Biochemist: The target is a thioredoxin-like fold domain-containing protein from Gammaproteobacteria, with the sequence MKIIMVKKIMADGSPCKKCSEVLERLETSGHIEKIDQVLIAREGEVGSEGALLADYYQVDKAPFFVVEEEGLEPRIYTIYFKLVKEVLNRQAA

The starting nanobody is QLQLVESGGGLVQAGGSMRLSCAASRNSTIYKAGWHRQAPGKQRELVAKIADDKTTYADSVKGRFTISRDNTKNTVYLQMNSLKVEDTAVYYCAALESGKVELYWGQGTQVTVSS

The predicted pose of the binder on its target:
């Protein structure tokens, strides 16, 4: 299983507030260990890795997660508690 | 790890044509693919994307460029017609492999359009 997180950095260089809150929850829960990559979508930089991935997946929200699991099509999560319920808690056991 | 290798770049006169190829390093299905370009001192910009049979083009290339793919060869093409000096850039291929979540990038191929 592979999990990629995309977070947003605002044009002024400050982090997206929701992205910071979700990262803090991942760190506090220990689930951050299950995130294989964190990509950055820089506001105003359409060439940033996170912005390109968001464009290819047609996702307009941040943060979001893309989950690869063998035998399944990639799944996209824009709601943190759904990611926890359906993916992170299932692995953490 | 999937590797993307661009080819077909080079020097061409304005008004000319060129076809770029982007080959995957193994037999895998390219799910979504695109061509991007970066001119000196500019940000990388989208040129064209293809997902299934749907294509998207930057306004600056519509009617002149055509993206296509051959799934039997795991290759994505960019046919560039009526080339302009403004099309001079390094062209990069990007792709999503079926069942994978990473966006893979090639190393780029130079296209230089002379007047």
């Amino acid at each position: 299983m592979k999990i990629i997180m995309v977070k947003k950095i605002m044009a002024d260089g400050s982090p997206c507030k929701k992205c910071s809150e979700v990262l803090e929850r991942l760190e506090t829960s220990g689930h951050i260990e299950k995130i294989d990559q964190v990509l950055i979508a820089r506001e105003g930089e359409v060439g940033s890795e996170g912005a390109l991935l968001a464009d290819y997946y047609q996702v307009d929200k941040a943060p979001f997660f893309v989950v690869e699991e063998e035998g399944l099509e990639p799944r996209i999560y824009t709601i943190y508690f759904k990611l926890v319920k359906e993916v992170l808690n299932r692995q953490a056991a | 790890q999937l590797q993307l290798v661009e080819s077909g770049g080079g020097l061409v006169q304005a008004g000319g044509s060129m076809r770029l190829s982007c080959a995957a390093s193994r037999n895998s299905t390219i799910y979504k693919a695109g061509w991007h370009r970066q001119a000196p001192g500019k940000q990388r910009e989208l040129v064209a994307k293809i997902a299934d049979d749907k294509t998207t083009y930057a306004d600056s290339v519509k009617g002149r460029f055509t993206i296509s793919r051959d799934n039997t060869k795991n290759t994505v093409y960019l046919q560039m017609n009526s080339l302009k000096v403004e099309d001079t850039a390094v062209y990069y291929c990007a792709a999503l492999e079926s069942g994978k979540v990473e966006l893979y990038w090639g190393q780029g191929t130079q296209v230089t359009v002379s007047s």

Structural biologist: All the structures and outcomes we discuss are computed predictions, plausible but unconfirmed by measurement.

Biochemist: Numbering each chain sequentially, the first round mutates the binder's Lys49 to Trp in CDR2 and Lys100 to Tyr in CDR3. What happens?

Structural biologist: The pair is predicted to destabilize the complex severely, so the starting design stays. The lysines form salt bridges with target Asp55 and Glu68, respectively. Neutral aromatic rings cannot replace those charges, which may be why the variant has no reliable placement on the target.

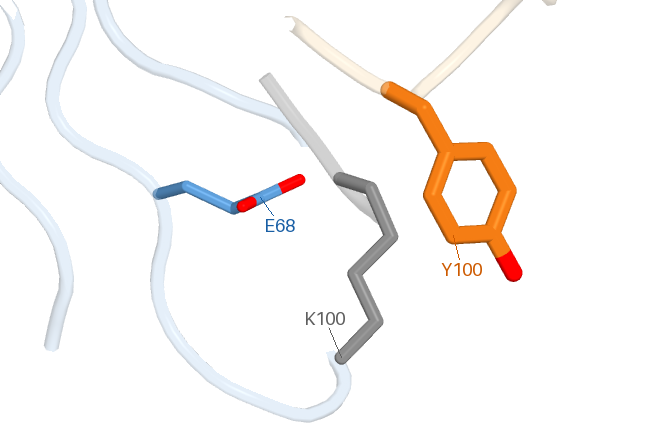
Lys100 to Tyr is shown by target Glu68, with the old side chain gray, the new one orange and the target blue. Each close-up shows one of several predicted models, with close polar atoms joined by dashes; only those that persist from model to model count as bonds in the text.

Biochemist: What about Leu103 to Val, in CDR3?

Structural biologist: The calculation strongly disfavors it. Leu103 rests against Leu52 and Tyr56 on a target helix. Valine is also hydrophobic, but it is shorter and branches nearer the backbone, so it probably cannot cover the same surface.

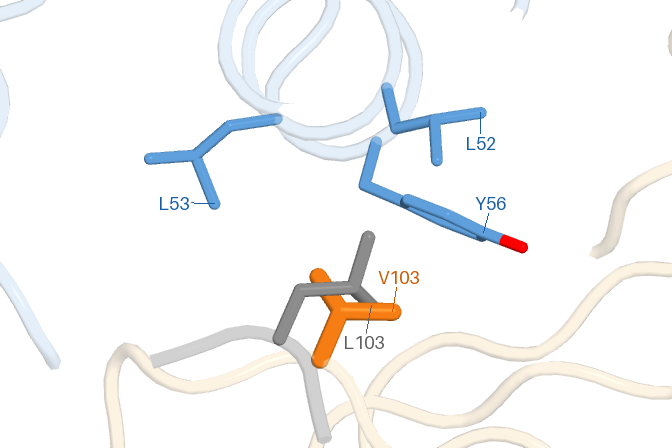
Leu103 to Val is shown with target Leu52, Leu53 and Tyr56.

Biochemist: And Lys49 to Ile with Lys100 to Gln?

Structural biologist: That is predicted to be very damaging. Glutamine can form hydrogen bonds, but neither replacement offers a positive charge to target Asp55 or Glu68. Both lysines change together again, so we cannot tell which matters more.

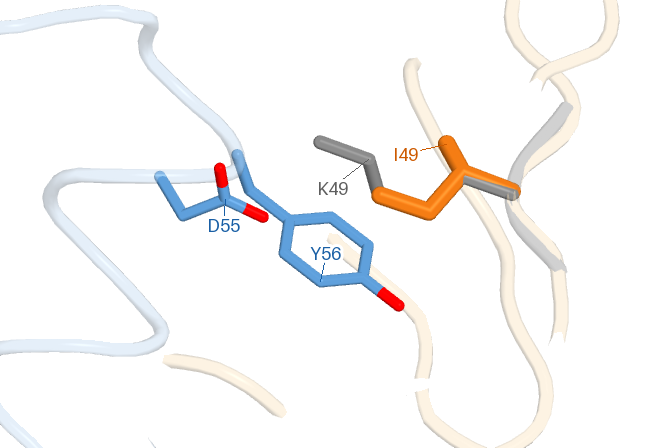
Lys49 to Ile is overlaid on the earlier pose, by target Asp55 and Tyr56.

Biochemist: How do Leu96 to Ile and Leu103 to His, both in CDR3, fare?

Structural biologist: They are heavily disfavored. Leu96 lies against target Tyr56 and Tyr57, on the helix that Leu103 also touches. A polar histidine may suit this hydrophobic patch poorly, though the variant's position is too uncertain to show that.

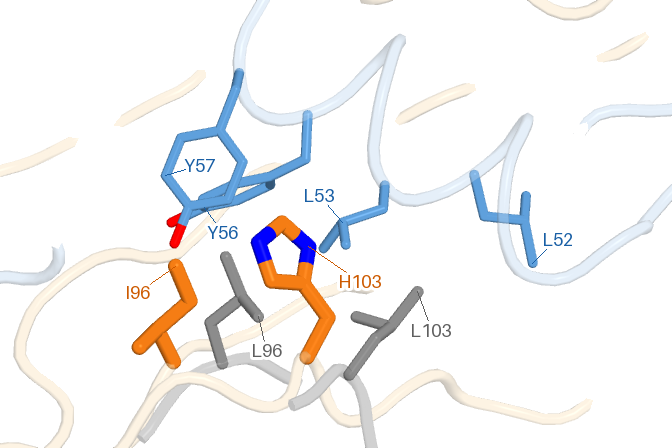
Leu96 to Ile and Leu103 to His appear with target Leu52, Leu53, Tyr56 and Tyr57.

Biochemist: Suppose Leu96 to Ile comes with Asp52 to Gly, in the binder's CDR2.

Structural biologist: This is predicted to be tolerated, with no clear gain, so it is not kept. Binder position 52 has no steady contact before or after. Ile96 keeps target Tyr57 but loses Tyr56, and Leu103 leaves target Leu52. Perhaps in compensation, the binder's Lys32 meets Tyr57, and its Lys49 hydrogen bonds to the backbone of target Asp55.

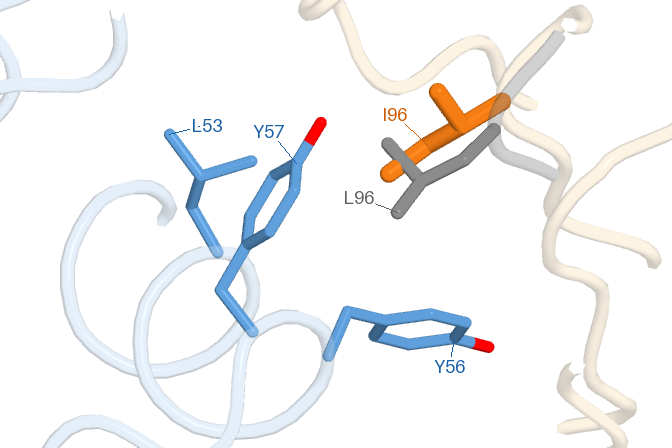
Leu96 to Ile is shown with target Leu53, Tyr56 and Tyr57.

Biochemist: What does Glu102 to Thr do in CDR3?

Structural biologist: It is predicted to destabilize the complex greatly. Glu102 lies against Lys2 on a target strand and forms a salt bridge with it. Threonine, short and branched at its beta carbon, may be unable to offer that lysine a well-placed polar group.

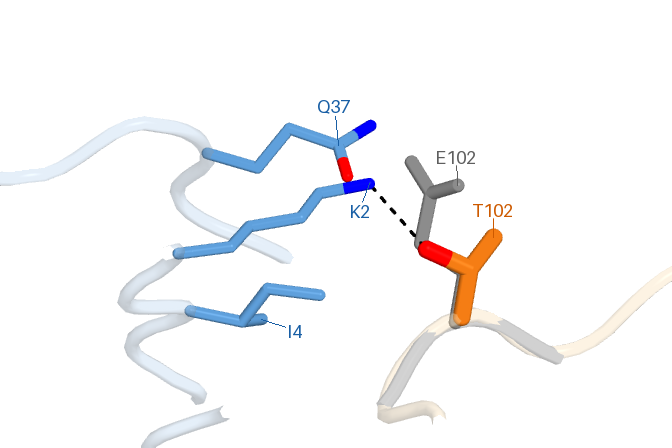
Glu102 to Thr appears beside target Lys2, Ile4 and Gln37.

Biochemist: The next round pairs Gly34 to Phe in CDR1 with Gly99 to Ala in CDR3.

Structural biologist: The calculation disfavors that by a wide margin. The backbone of Gly34 hydrogen bonds to target Tyr56, while Gly99 just grazes target Glu68 and Pro74. Added side chains could crowd the interface or restrict backbone shapes that glycine allows.

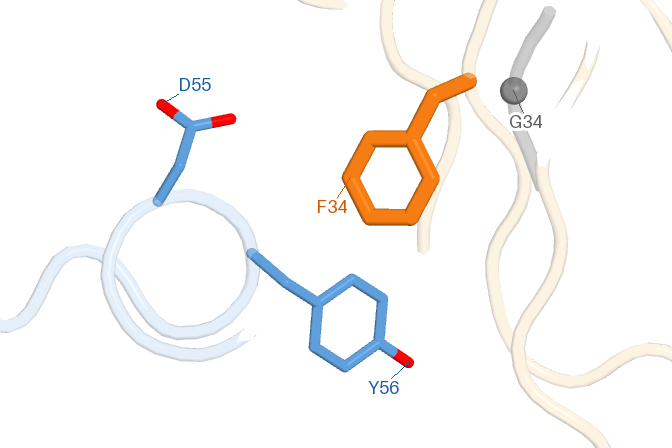
Gly34 to Phe is shown with target Asp55 and Tyr56.

Biochemist: What about Leu96 to Asp with Glu102 to Leu?

Structural biologist: Together they are predicted to be highly damaging. One puts a charge where leucine meets the target's Tyr56 and Tyr57, and the other removes the polar partner of target Lys2. Either mismatch could be responsible.

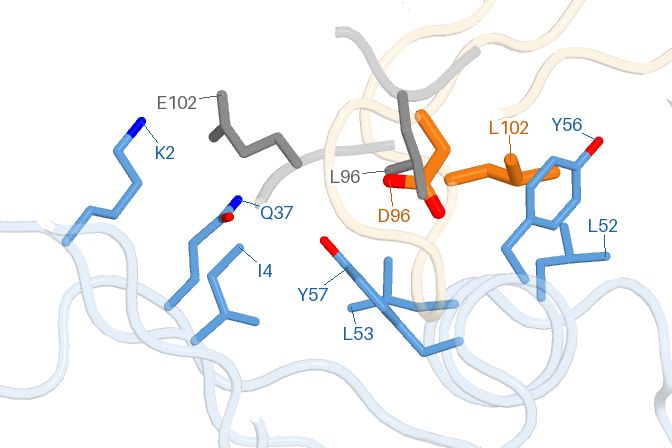
Leu96 to Asp and Glu102 to Leu are overlaid on the earlier pose, near target Lys2, Tyr56 and Tyr57.

Biochemist: And Lys32 to Leu, in CDR1, with Glu102 to Tyr?

Structural biologist: A large destabilization is predicted, with no dependable bound arrangement. Lys32 leans on target Tyr56 and hydrogen bonds to its backbone, a bond that a leucine side chain cannot make. Tyrosine at 102 may also be too bulky beside target Lys2.

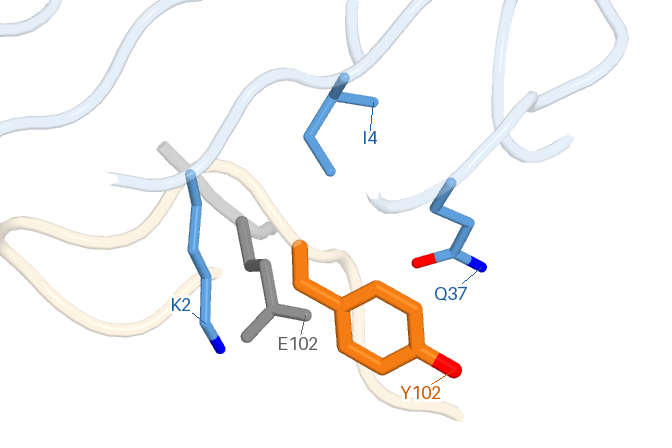
Glu102 to Tyr is shown with target Lys2, Ile4 and Gln37.

Biochemist: How about Lys100 to Asn with Glu102 to Asp?

Structural biologist: They are strongly disfavored. Asparagine gives up the salt bridge to target Glu68, while aspartate keeps its charge but has less reach toward target Lys2. Staying polar at both positions is apparently not enough.

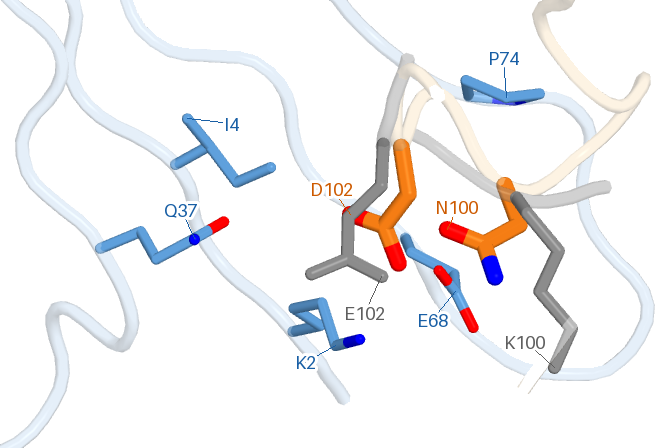
Lys100 to Asn and Glu102 to Asp are overlaid on the earlier pose, near target Lys2, Gln37 and Glu68.

Biochemist: Next come Ala33 to Trp, in CDR1, and Lys49 to His.

Structural biologist: These are predicted to be very damaging. Ala33 only brushes target Tyr56, and there may be no room for tryptophan. Histidine, shorter than lysine and mostly neutral, is also likely to be a poorer partner for target Asp55.

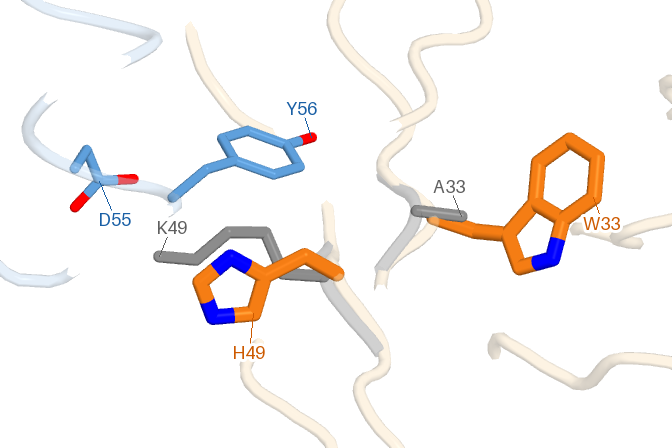
Ala33 to Trp and Lys49 to His are overlaid on the earlier pose, by target Asp55 and Tyr56.

Biochemist: What does Glu102 to Ile do alone?

Structural biologist: It is predicted to destabilize the complex sharply. Isoleucine has no polar group to replace the salt bridge with target Lys2, and it shares threonine's beta branching. Both chemistry and shape may count against it.

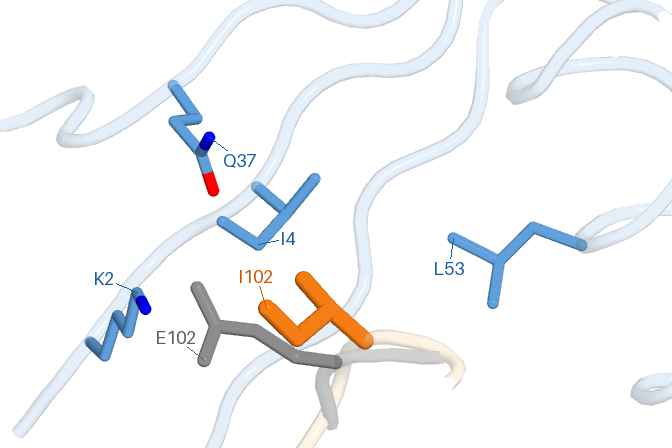
Glu102 to Ile appears with target Lys2, Ile4, Gln37 and Leu53.

Biochemist: And Gly34 to Val with Gly99 to His?

Structural biologist: The calculation heavily disfavors them, and the starting sequence remains the best design so far. As before, side chains replace the glycines near target Tyr56 and Pro74. I infer that at least one of these positions needs to stay small or flexible.

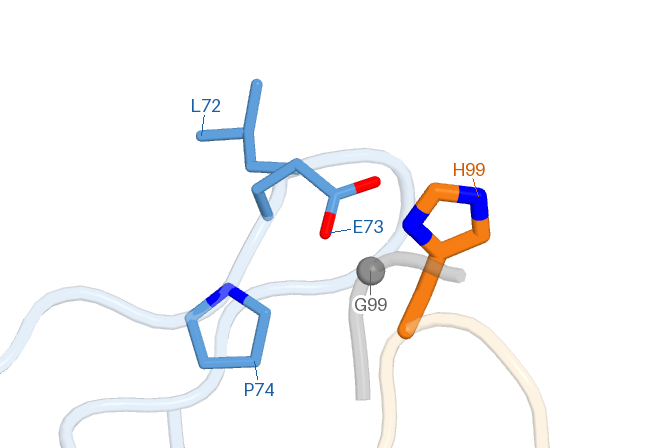
Gly99 to His is shown with target Leu72, Glu73 and Pro74.

Biochemist: What happens with Ala51 to Leu, in CDR2?

Structural biologist: It is predicted to stabilize the complex, and this becomes the best design so far. Alanine makes no steady contact, whereas leucine reaches target Tyr56 and the nearby loop residue Gln58. That packing seems to outweigh what the binder loses elsewhere: the hydrogen bond from Lys32 to the Tyr56 backbone, the contact of Lys49 with Tyr56, and a backbone hydrogen bond from Val101 to target Tyr57.

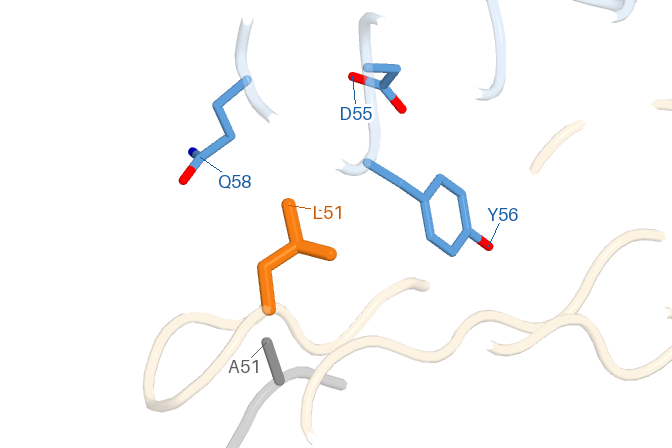
Ala51 to Leu appears with target Asp55, Tyr56 and Gln58.

Biochemist: On that background, what about Leu96 to Ile alone?

Structural biologist: Here it is predicted to be advantageous, and it is carried forward. Like leucine, Ile96 touches both target Tyr56 and Tyr57, and binder Lys32 now reaches Tyr57 too. However, Ser98 loses a hydrogen bond to target Glu73, and Glu102 no longer lies against target Lys2. The fit around the tyrosines may improve. The same mutation brings no gain with Asp52 to Gly and without Leu51, so context appears to matter.

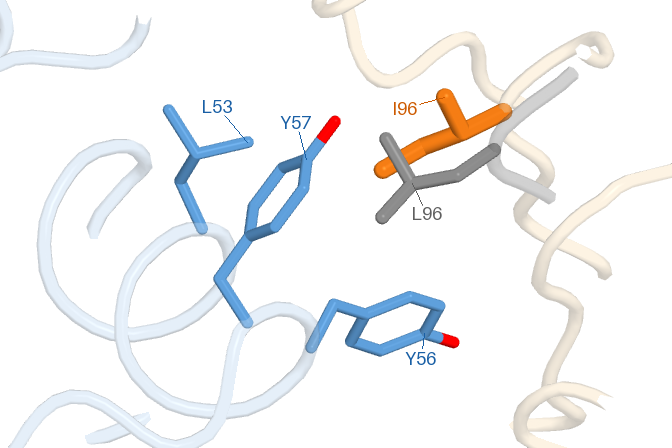
Leu96 to Ile is shown beside target Leu53, Tyr56 and Tyr57.

Biochemist: The next round combines Gly99 to Ile and Lys100 to Tyr.

Structural biologist: That is strongly disfavored against the best design so far, and is dropped. Lys100 now lies along target Glu68, forms a salt bridge with it and makes a backbone hydrogen bond to target Tyr57. Losing the charge, or crowding position 99 near target Pro74, could unseat the loop.

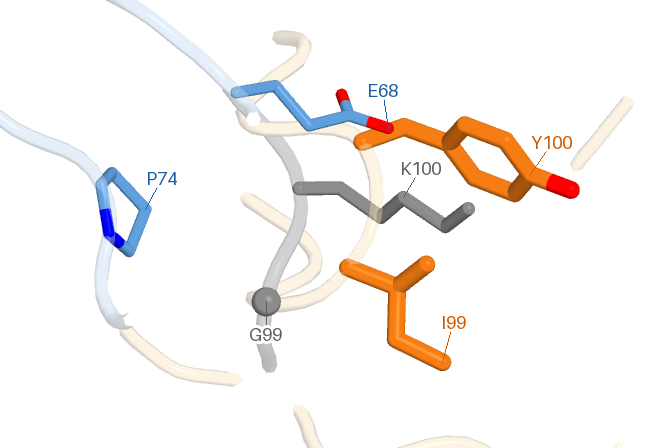
Gly99 to Ile and Lys100 to Tyr are overlaid on the earlier pose, by target Glu68 and Pro74.

Biochemist: How about Ala33 to Phe with Glu102 to His?

Structural biologist: They are predicted to be severely damaging, so neither is kept. In the current design, Glu102 pairs with target Lys2 and hydrogen bonds to target Gln37. A histidine ring may not reproduce that geometry, and phenylalanine may not fit where alanine skims target Tyr56.

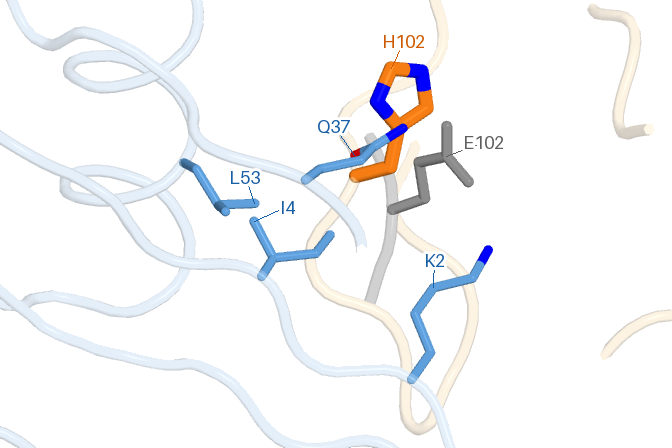
Glu102 to His is overlaid on the earlier pose, near target Lys2, Ile4 and Gln37.

Biochemist: What about Tyr31 to Ser in CDR1 with Ser98 to Lys in CDR3?

Structural biologist: The calculation favors the pair, and both are kept. Ser31 gives up tyrosine's faint contacts with target Tyr57 and Glu73. Lys98 just reaches Glu73, where serine has no steady contact, and binder Ala94 now meets target Tyr56. A positive charge near Glu73 might help, but these contacts do not clearly explain the gain.

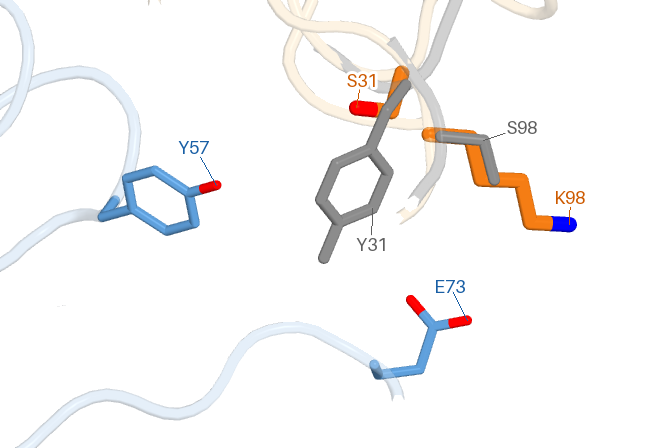
Tyr31 to Ser and Ser98 to Lys appear with target Tyr57 and Glu73.

Biochemist: And Asp53 to Gly, in the binder's CDR2, with Glu102 to Asn?

Structural biologist: They are predicted to stabilize the complex further, and both stay. Binder position 53 has no steady contact in either form. Asn102 trades the salt bridge for hydrogen bonds to target Lys2 and Gln37, suggesting that well-placed polar groups can stand in for charge. Val101 regains its backbone bond to target Tyr57, while Ala94 leaves target Tyr56 and Lys100 loses its packing with target Glu68 but keeps the salt bridge. Neither mutation can take the credit alone.

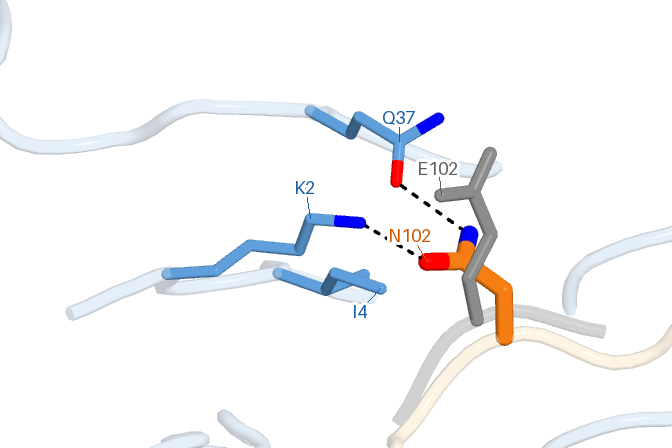
Glu102 to Asn is shown with target Lys2, Ile4 and Gln37.

Biochemist: Which design is best overall?

Structural biologist: That one, which is greatly favored over the start and has a confidently predicted interface. It carries Tyr31 to Ser, Ala51 to Leu, Asp53 to Gly, Leu96 to Ile, Ser98 to Lys and Glu102 to Asn, giving QLQLVESGGGLVQAGGSMRLSCAASRNSTISKAGWHRQAPGKQRELVAKILDGKTTYADSVKGRFTISRDNTKNTVYLQMNSLKVEDTAVYYCAAIEKGKVNLYWGQGTQVTVSS

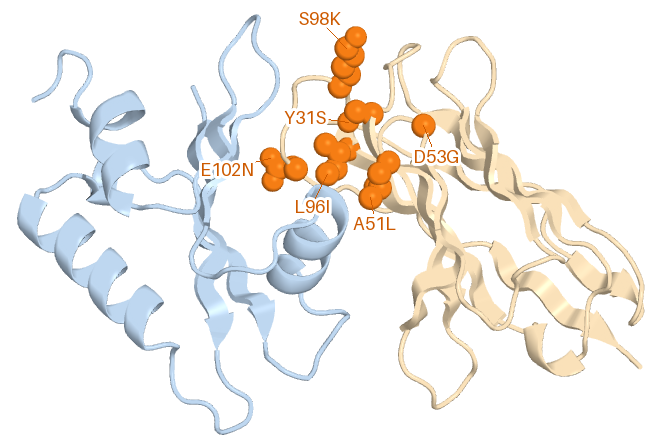
The final complex shows the target in pale blue, the binder in pale orange and the mutated side chains as orange spheres.

Biochemist: So what does this target want from a binder?

Structural biologist: The predictions favor close packing around its helix, especially Tyr56. The binder surrounds that ring with Lys32 and the hydrophobic Leu51, Ile96 and Leu103, and hydrogen bonds to it through His36 and the Gly34 backbone. Its Trp105 covers target Leu52, while its Val101 sits among target Lys2, Ile4, Val66, Glu68 and Pro74.

They also favor keeping lysines at binder positions 49 and 100, facing target Asp55 and Glu68, and a suitably shaped hydrogen bond acceptor, asparagine or glutamate, at 102. They argue most directly against valine at 103 and threonine or isoleucine at 102. From paired mutations only, they also discourage a negative charge at 96 and larger side chains at 33, 34 and 99.